Side-chain changes in an antibody Fv against an alphaproteobacterial metal-binding protein

The target was a metal-binding protein from Alphaproteobacteria: MKRNSVKKILRSLSVAALVSLPGLAHAAGPAIEILTTGGCSCCLAWARHLQEQGYATDVRQLPSEEFQRRKLQSGVKPDLASCHTGLIGGYVIEGHVPAREIARLLSERPDAVGLAVPDMPIGSPGMGEGSADAEPYDVLLLRKDGTTQVFARYR

The starting Fv, with heavy (HC) and light (LC) chains each numbered sequentially, was: VH: EVQLQQSGPGLVKPSQTLSLTCAISGDSVSSKRSTWNWIRQSPSRGLEWLGRTYRNRRWYNDYAVSVKSRITINPDTSKNQFSLQLNSVTPEDTAVYYCARIKSLVGFPASNSGLDVWGQGTMVTVSS VL: QAVVTQPASVSGSPGQSITISCTGTSSEEFQLANFSWYQQHPGKAPKLIIYENSLRPSGISYRFSGSKSGNTASLTISGLQAEDEANYYCSSNNFGISFGGGTKVTVL

Here is the predicted structure of the unmutated complex.
Amino acid sequence: MKRNSVKKILRSLSVAALVSLPGLAHAAGPAIEILTTGGCSCCLAWARHLQEQGYATDVRQLPSEEFQRRKLQSGVKPDLASCHTGLIGGYVIEGHVPAREIARLLSERPDAVGLAVPDMPIGSPGMGEGSADAEPYDVLLLRKDGTTQVFARYR
Amino acid sequence: EVQLQQSGPGLVKPSQTLSLTCAISGDSVSSKRSTWNWIRQSPSRGLEWLGRTYRNRRWYNDYAVSVKSRITINPDTSKNQFSLQLNSVTPEDTAVYYCARIKSLVGFPASNSGLDVWGQGTMVTVSS
Amino acid sequence: QAVVTQPASVSGSPGQSITISCTGTSSEEFQLANFSWYQQHPGKAPKLIIYENSLRPSGISYRFSGSKSGNTASLTISGLQAEDEANYYCSSNNFGISFGGGTKVTVL
Repeated sequence: MKRNSVKKILRSLSVAALVSLPGLAHAAGPAIEILTTGGCSCCLAWARHLQEQGYATDVRQLPSEEFQRRKLQSGVKPDLASCHTGLIGGYVIEGHVPAREIARLLSERPDAVGLAVPDMPIGSPGMGEGSADAEPYDVLLLRKDGTTQVFARYR
Repeated sequence: EVQLQQSGPGLVKPSQTLSLTCAISGDSVSSKRSTWNWIRQSPSRGLEWLGRTYRNRRWYNDYAVSVKSRITINPDTSKNQFSLQLNSVTPEDTAVYYCARIKSLVGFPASNSGLDVWGQGTMVTVSS
Repeated sequence: QAVVTQPASVSGSPGQSITISCTGTSSEEFQLANFSWYQQHPGKAPKLIIYENSLRPSGISYRFSGSKSGNTASLTISGLQAEDEANYYCSSNNFGISFGGGTKVTVL
């Protein structure tokens, strides 16, 4: 896996308009907290995908034991796990979920834990965009009873 | 306890394929909590990571750019081992070759724990 | 290609503390890197002594400690002993695995 750099522009852009305090990105989209234990660039690439779609992202690196604890507490079963866990709007977003499906989730607001793309499918956002090895995957709705339902299919 | 046992020839002629095998005990090559790596060490380049194989939805490979065009790493689930093939070798490929594991302490596919178990090493000389 | 750089050698007297630095070339490339440290005695495979920047595997002496600040990792060996004389390698997991060139530790 390749890591792409993610830059947070501390005094970027909004200097003239929002003046007094900011060195922060001016994009006012919904914020997503992204938990990871690190060691690969795919979660940063996913964060960039979300930023391009108007989300503010906050990537937090946790020790592996704490990351696993937070993932389990969020209701993500091991067979649904991926390399990072997003938190937005009271929902869990596990893995390389396309921004379009996050937007749909937040619009429909089902009574659910959130969404998951298990593992790290090649071709999903942040995982080798444009690769000839791209594989089909499902975005799963995680229900509160521990069952799943296909939310979207990707080819 | 996890152990890695290497095997393969220690002498390879230039232009031929270097082929090594790493047998795993105490863990499964199919474990979603482990990645299986090849590293080599030479006086001129020190330690050099070559690539890895690991299981998620399917088998994945990551290869170092320097060898990407010549390297293949394959799992063998029936024998619980994984292999290294490096094609078109030259004397610059002379090194001690190691297999090694990275294990996640939390059982997810990303790897953070460093190379915690190493094979014994295989000195491979590329010479006519 | 990501590169991590170590000093070629460090020395200290028995009982002293020494520190080995390992610096990545770019803070962007190393933002989420996890640094590991390996000890290698002659003729042996490397041995993991620090992972995830500061954690010790079971069986590793508390005399070994690690830390990370920005794109620089540090390994500190306190209470230096003769058996600590070895080569020490850092590595980072940010684009696969990148190893430093190694540091020879000499106990005087």

All structures and binding effects were predictions from computer-modelled interfaces, not measurements.

1. The HC R57L, LC E52R variant was predicted to lose much of the starting design's affinity. HC Arg57 had rested against target Asp119, and LC Glu52 had hydrogen-bonded to target Ser64. The variant could not be placed reliably, leaving its contacts unknown. The starting design remained the reference.

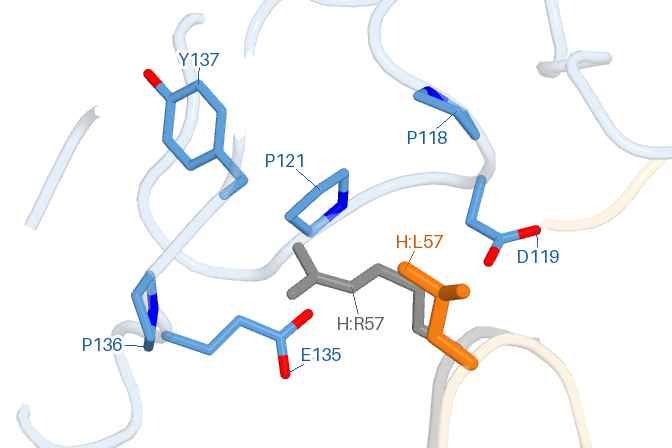
HC R57L overlaid on the earlier pose near target Asp119 and Glu135, with the old side chain gray, the new orange and target residues blue. Only one of the repeated predictions is pictured each time, with dashes for its possible hydrogen bonds; only those that persist from model to model count as bonds in the text.

2. The HC V106F, LC F95H variant was judged inconsequential for predicted binding. Both positions had lacked steady contacts. HC Phe106 now lay against target Gln68, Lys71, Leu72, Pro78 and Ala81, and LC His95 hydrogen-bonded to target Ser41. However, the pose shifted and HC contacts with target Thr37 and Met120 lapsed, perhaps offsetting the gains.

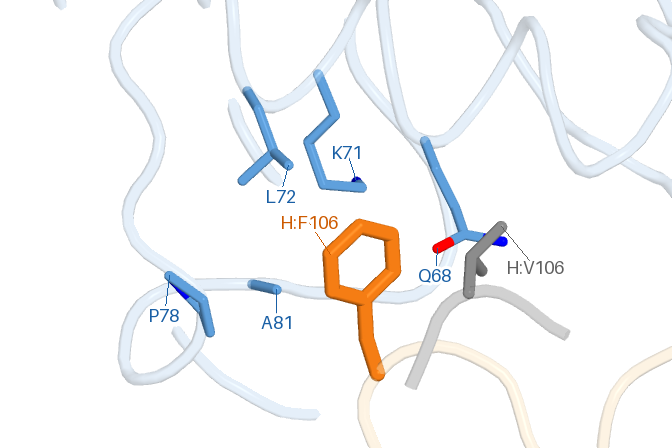
HC V106F near target Gln68, Lys71 and Pro78, with the old binder overlaid on the new pose.

3. With HC R58K, LC L32V and LC F95L, modelled engagement remained steady. HC Lys58 lost the arginine's salt bridge to target Glu135. In possible compensation, LC Leu95 reached target Cys40 and Met120 and formed a backbone hydrogen bond with Gly39. LC Val32 preserved the backbone bonds to target Gly39 and Gln61.

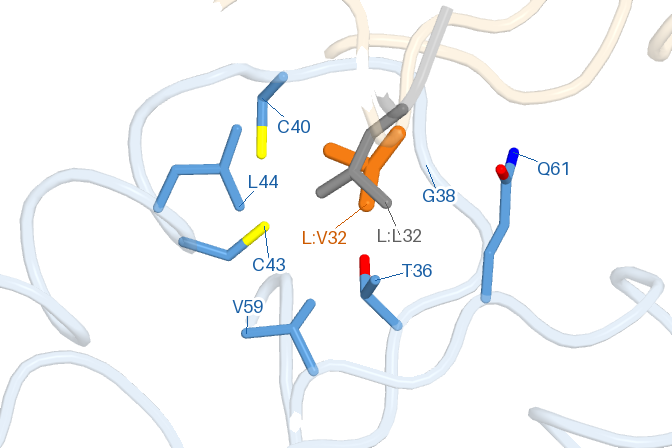
LC L32V among target Thr36, Leu44, Val59 and Gln61.

4. The predicted interaction of the HC Y60R, HC S111G, LC L32W variant benefited, and it became the reference. HC Tyr60 had only grazed target Glu135, whereas arginine formed a salt bridge with it, hydrogen-bonded to the Met120 backbone and lay against Ile122. A long, cationic side chain plausibly suited this acidic loop region. HC Gly111 gained a backbone bond to target Gly38, and LC Trp32 still covered target Leu44, Val59 and Gln61. The pose shifted, and no single change could be credited.

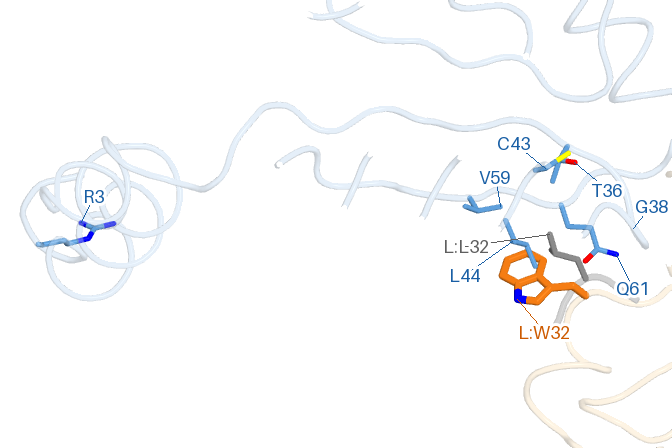
LC L32W beside target Leu44, Val59 and Gln61.

5. For HC N56R with LC W32M and N34L, predicted binding stayed put. HC Arg56 gave up the asparagine's hydrogen bond to the target Met120 backbone, and LC Leu34 lost the bond to target Gln61. LC Met32 kept target Leu44 covered, while a new salt bridge from HC Arg60 to target Asp119 may have balanced the losses.

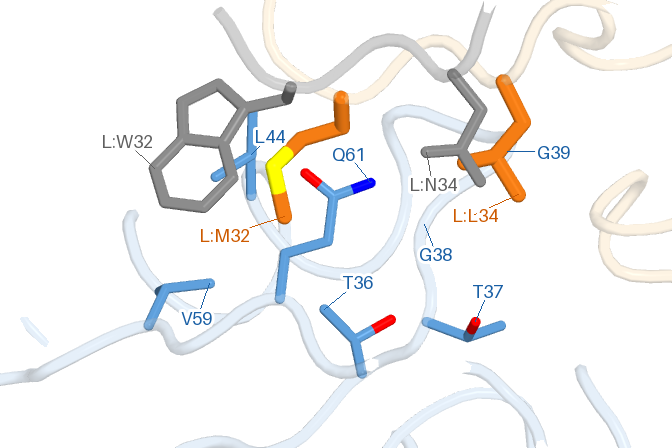
LC W32M and N34L near target Gly38, Gly39, Leu44 and Gln61.

6. Binding after HC R58N, R60P and L105Y was predicted to be far weaker. HC Asn58 replaced a salt bridge to target Glu135 with a hydrogen bond, and HC Pro60 abandoned target Met120, Ile122 and Glu135. HC Tyr105 stayed against target Ser64. Removing both positive charges beside Glu135 seemed the likeliest cause, although proline may also have distorted the backbone.

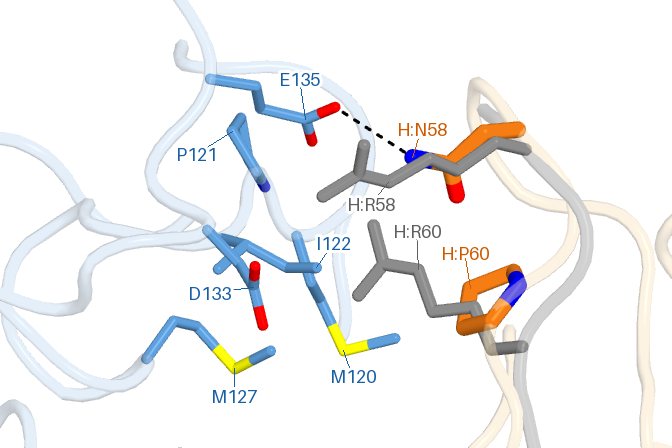
HC R58N and R60P near target Met120, Ile122 and Glu135.

7. The HC R57G, HC F108L, LC N94L variant was expected to keep the reference's affinity. HC Gly57 exchanged the arginine's contacts, including a salt bridge to target Glu135, for a backbone bond to Asp119. HC Leu108 withdrew from target Ala81, Ser82 and Cys83, while LC Leu94 settled against target Gly39. The contacts did not readily explain why so little changed.

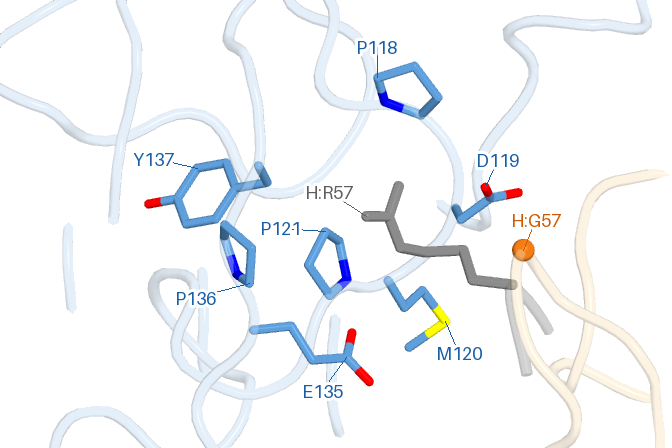
HC R57G near target Asp119, Pro121 and Glu135.

8. The LC N94F, F95G variant was judged beneficial for predicted binding and became the reference. LC Asn94 had merely brushed target Gly39, whereas phenylalanine covered Gly39, Ser41 and Leu44. LC Gly95 surrendered the old ring's contact with target Cys42. An aromatic ring probably buried more useful surface at LC position 94 than at 95, although the changes were not separated.

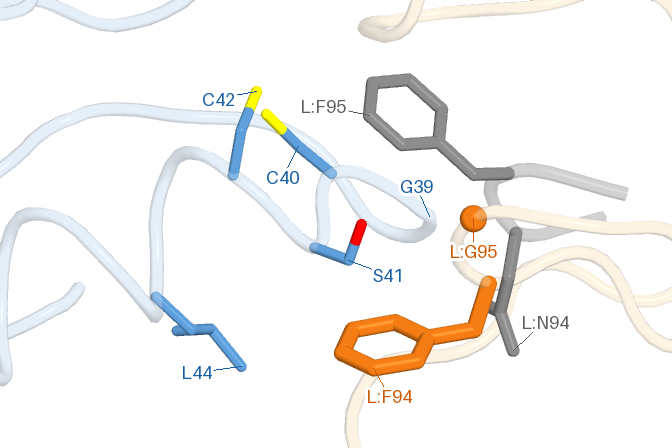
LC N94F and F95G beside target Gly39, Ser41, Cys42 and Leu44.

9. With HC A110L, HC G111R and LC F94G, modelled engagement faded. HC Leu110 lost the alanine's contact with target Cys83, HC Arg111 lost the glycine's backbone bond to target Thr37, and LC Gly94 left target Ser41 and Leu44 behind. The pose shifted. Crowding in the HC loop, removal of the LC ring, or both could have been responsible.

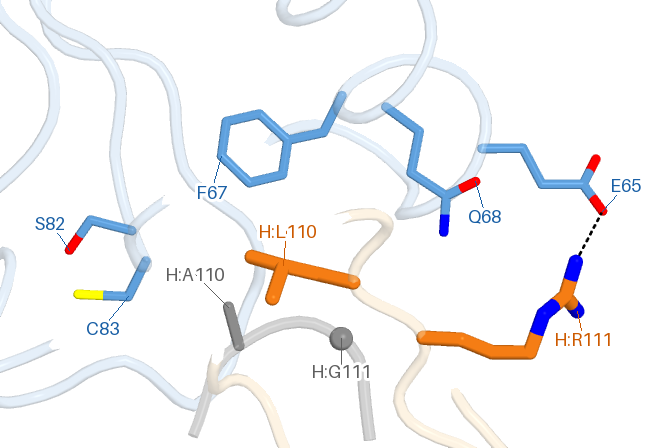
HC A110L and G111R near target Gln68 and Cys83, with the old binder overlaid on the new pose.

10. The predicted interaction of the HC P109G, LC F94Y, LC G95R variant was essentially unaffected. LC Tyr94 retained contact with target Ser41 and Leu44, suggesting that either ring could serve, and LC Arg95 scarcely reached the target. HC Gly109 lost the proline's contacts with target Cys42, Cys83 and Met120, perhaps offset by HC Phe108 meeting target Ser82 and Asp119.

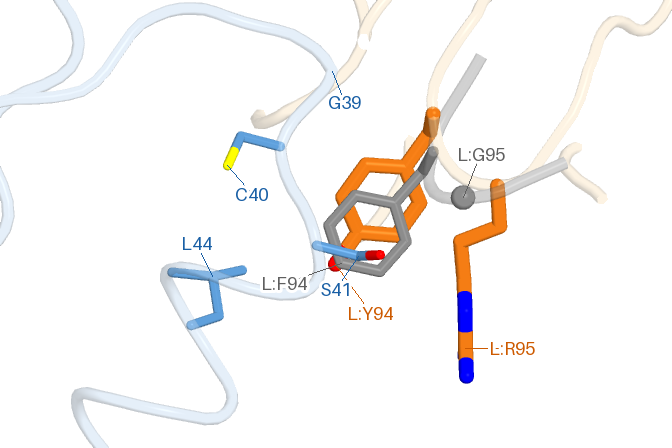
LC F94Y and G95R beside target Gly39, Ser41 and Leu44.

11. For HC R57F with LC E52R and F94Y, predicted binding fell sharply. In a shifted pose, HC Phe57 lacked the salt bridge to target Glu135, and LC Arg52 traded hydrogen bonds with target Ser64 for a salt bridge to Glu65. LC Tyr94 still met target Ser41 and Leu44. Since that tyrosine and removal of HC Arg57 had been tolerated before, suspicion fell on LC E52R, although both variants carrying it also had a bulky hydrophobe at HC position 57.

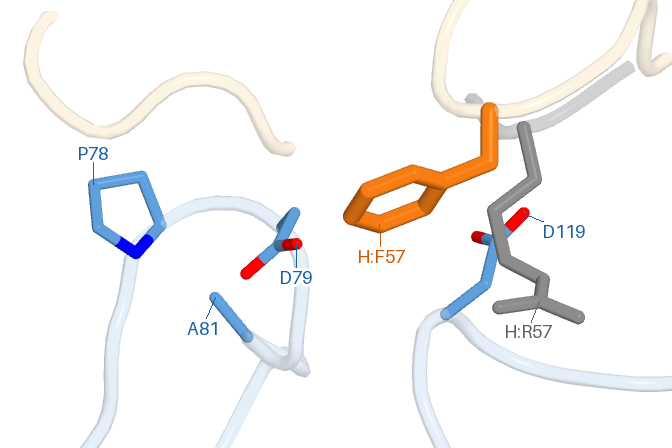
HC R57F near target Asp79 and Asp119, with the old binder overlaid on the new pose.

12. Binding after HC L105P, HC F108I and LC Q31F was predicted to be stronger, making this variant the reference. HC Phe108 had only skimmed target Met120, whereas isoleucine lay against Phe67 and Gln68, plausibly a better nonpolar fit. HC Pro105 stayed on target Ser64 and may have stiffened the loop, while HC Val106 and HC Asn112 gained hydrogen bonds to target Gln68 and Thr37, respectively. LC Phe31 kept the backbone bond to target Gln61. Individual contributions remained unresolved.

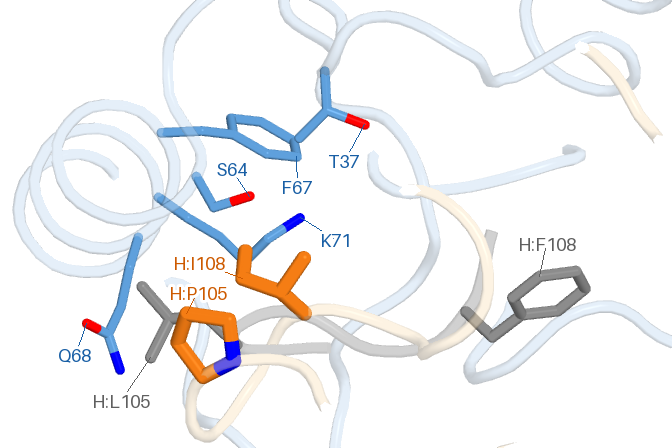
HC F108I and L105P near target Ser64, Phe67 and Gln68, with the old binder overlaid on the new pose.

13. The HC R57A, HC P109N, LC N93F variant was predicted to lose affinity. HC Ala57 kept target Asp119 but released Pro121, Glu135 and Pro136. HC Asn109 moved from target Ser82 and Cys83 to Met120, and LC Phe93 pressed against target Gly39. Glycine had been tolerated at both HC positions, so the new side chains or the accompanying pose shift may have mattered more than the lost contacts.

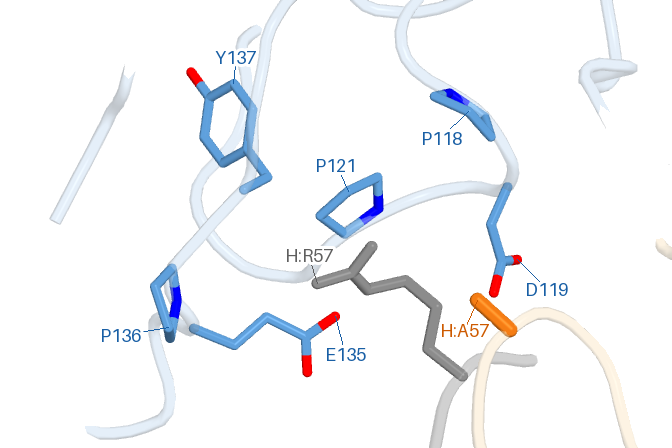
HC R57A near target Asp119, Pro121, Glu135 and Pro136.

14. The HC R60W, HC I108V, LC N34H variant was judged strongly detrimental to predicted binding. HC Trp60 touched target Met120 and Met127 but reproduced neither the arginine's salt bridge nor its hydrogen bond. HC Val108 kept target Phe67 but lost Gln68, and LC His34 bonded to the backbone of target Thr37 instead of Gly38. As in variant 6, removal of HC Arg60 was the leading suspect.

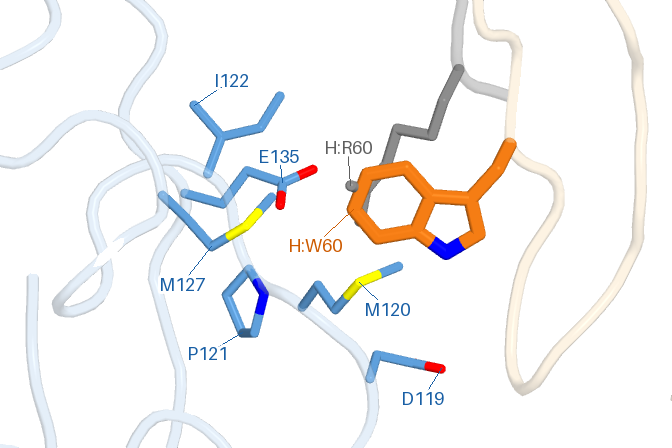
HC R60W among target Met120, Ile122, Met127 and Glu135.

15. With LC N93P and G95L, modelled engagement faded greatly. Both original residues had made only glancing contacts. LC Pro93 now lay against target Gly39 and LC Leu95 found no steady partner, while HC Asn112 lost target Thr37 and Cys40. Because larger residues had been tolerated at LC position 95, loop distortion by proline seemed the more likely explanation.

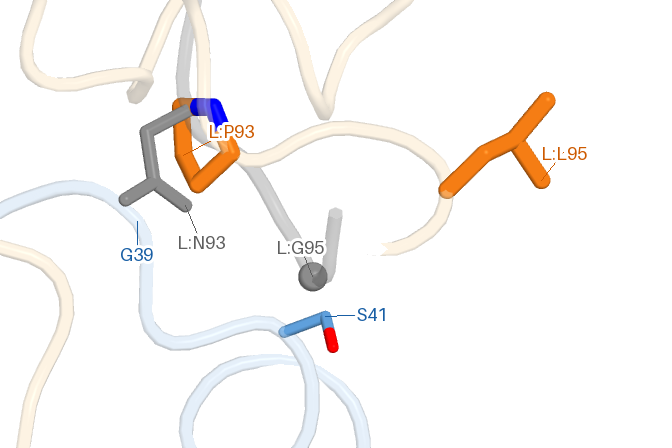
LC N93P and G95L beside target Gly39 and Ser41.

Variant 12 was the best design overall and was predicted to bind far better than the start. It carried HC Y60R, L105P, F108I and S111G with LC Q31F, L32W, N94F and F95G: VH: EVQLQQSGPGLVKPSQTLSLTCAISGDSVSSKRSTWNWIRQSPSRGLEWLGRTYRNRRWRNDYAVSVKSRITINPDTSKNQFSLQLNSVTPEDTAVYYCARIKSPVGIPAGNSGLDVWGQGTMVTVSS VL: QAVVTQPASVSGSPGQSITISCTGTSSEEFFWANFSWYQQHPGKAPKLIIYENSLRPSGISYRFSGSKSGNTASLTISGLQAEDEANYYCSSNFGGISFGGGTKVTVL

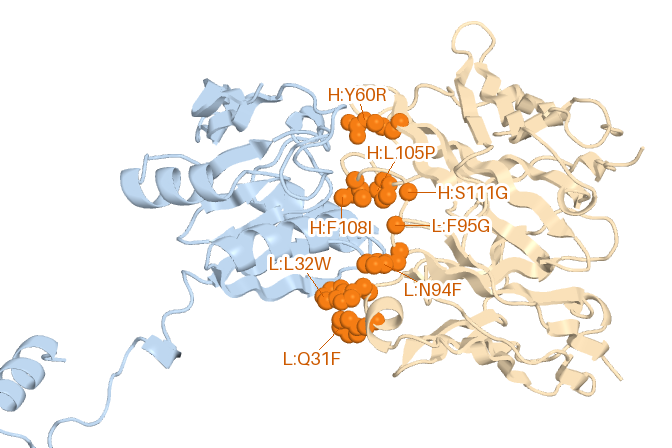
The final complex, with the target pale blue, the binder pale orange and side chains differing from the start as orange spheres.

Although changes were always tested in groups, the predictions favored positive charge around target Glu135, supplied by HC Arg57, Arg58 and especially Arg60, which also bonded to the target Met120 backbone. They favored nonpolar cover for target Leu44, from LC Trp32 or another hydrophobe and from an aromatic ring at LC position 94. LC Glu52 supplied hydrogen bonds to target Ser64. The preferred HC loop combined Pro105, Ile108 against target Phe67, small residues at positions 110 and 111, and Asn112 bonded to target Thr37. The predictions argued against replacing HC Arg60, reversing the charge of LC Glu52, placing bulky hydrophobes at HC position 57, enlarging HC Ala110 and Gly111, or putting proline or phenylalanine at LC position 93.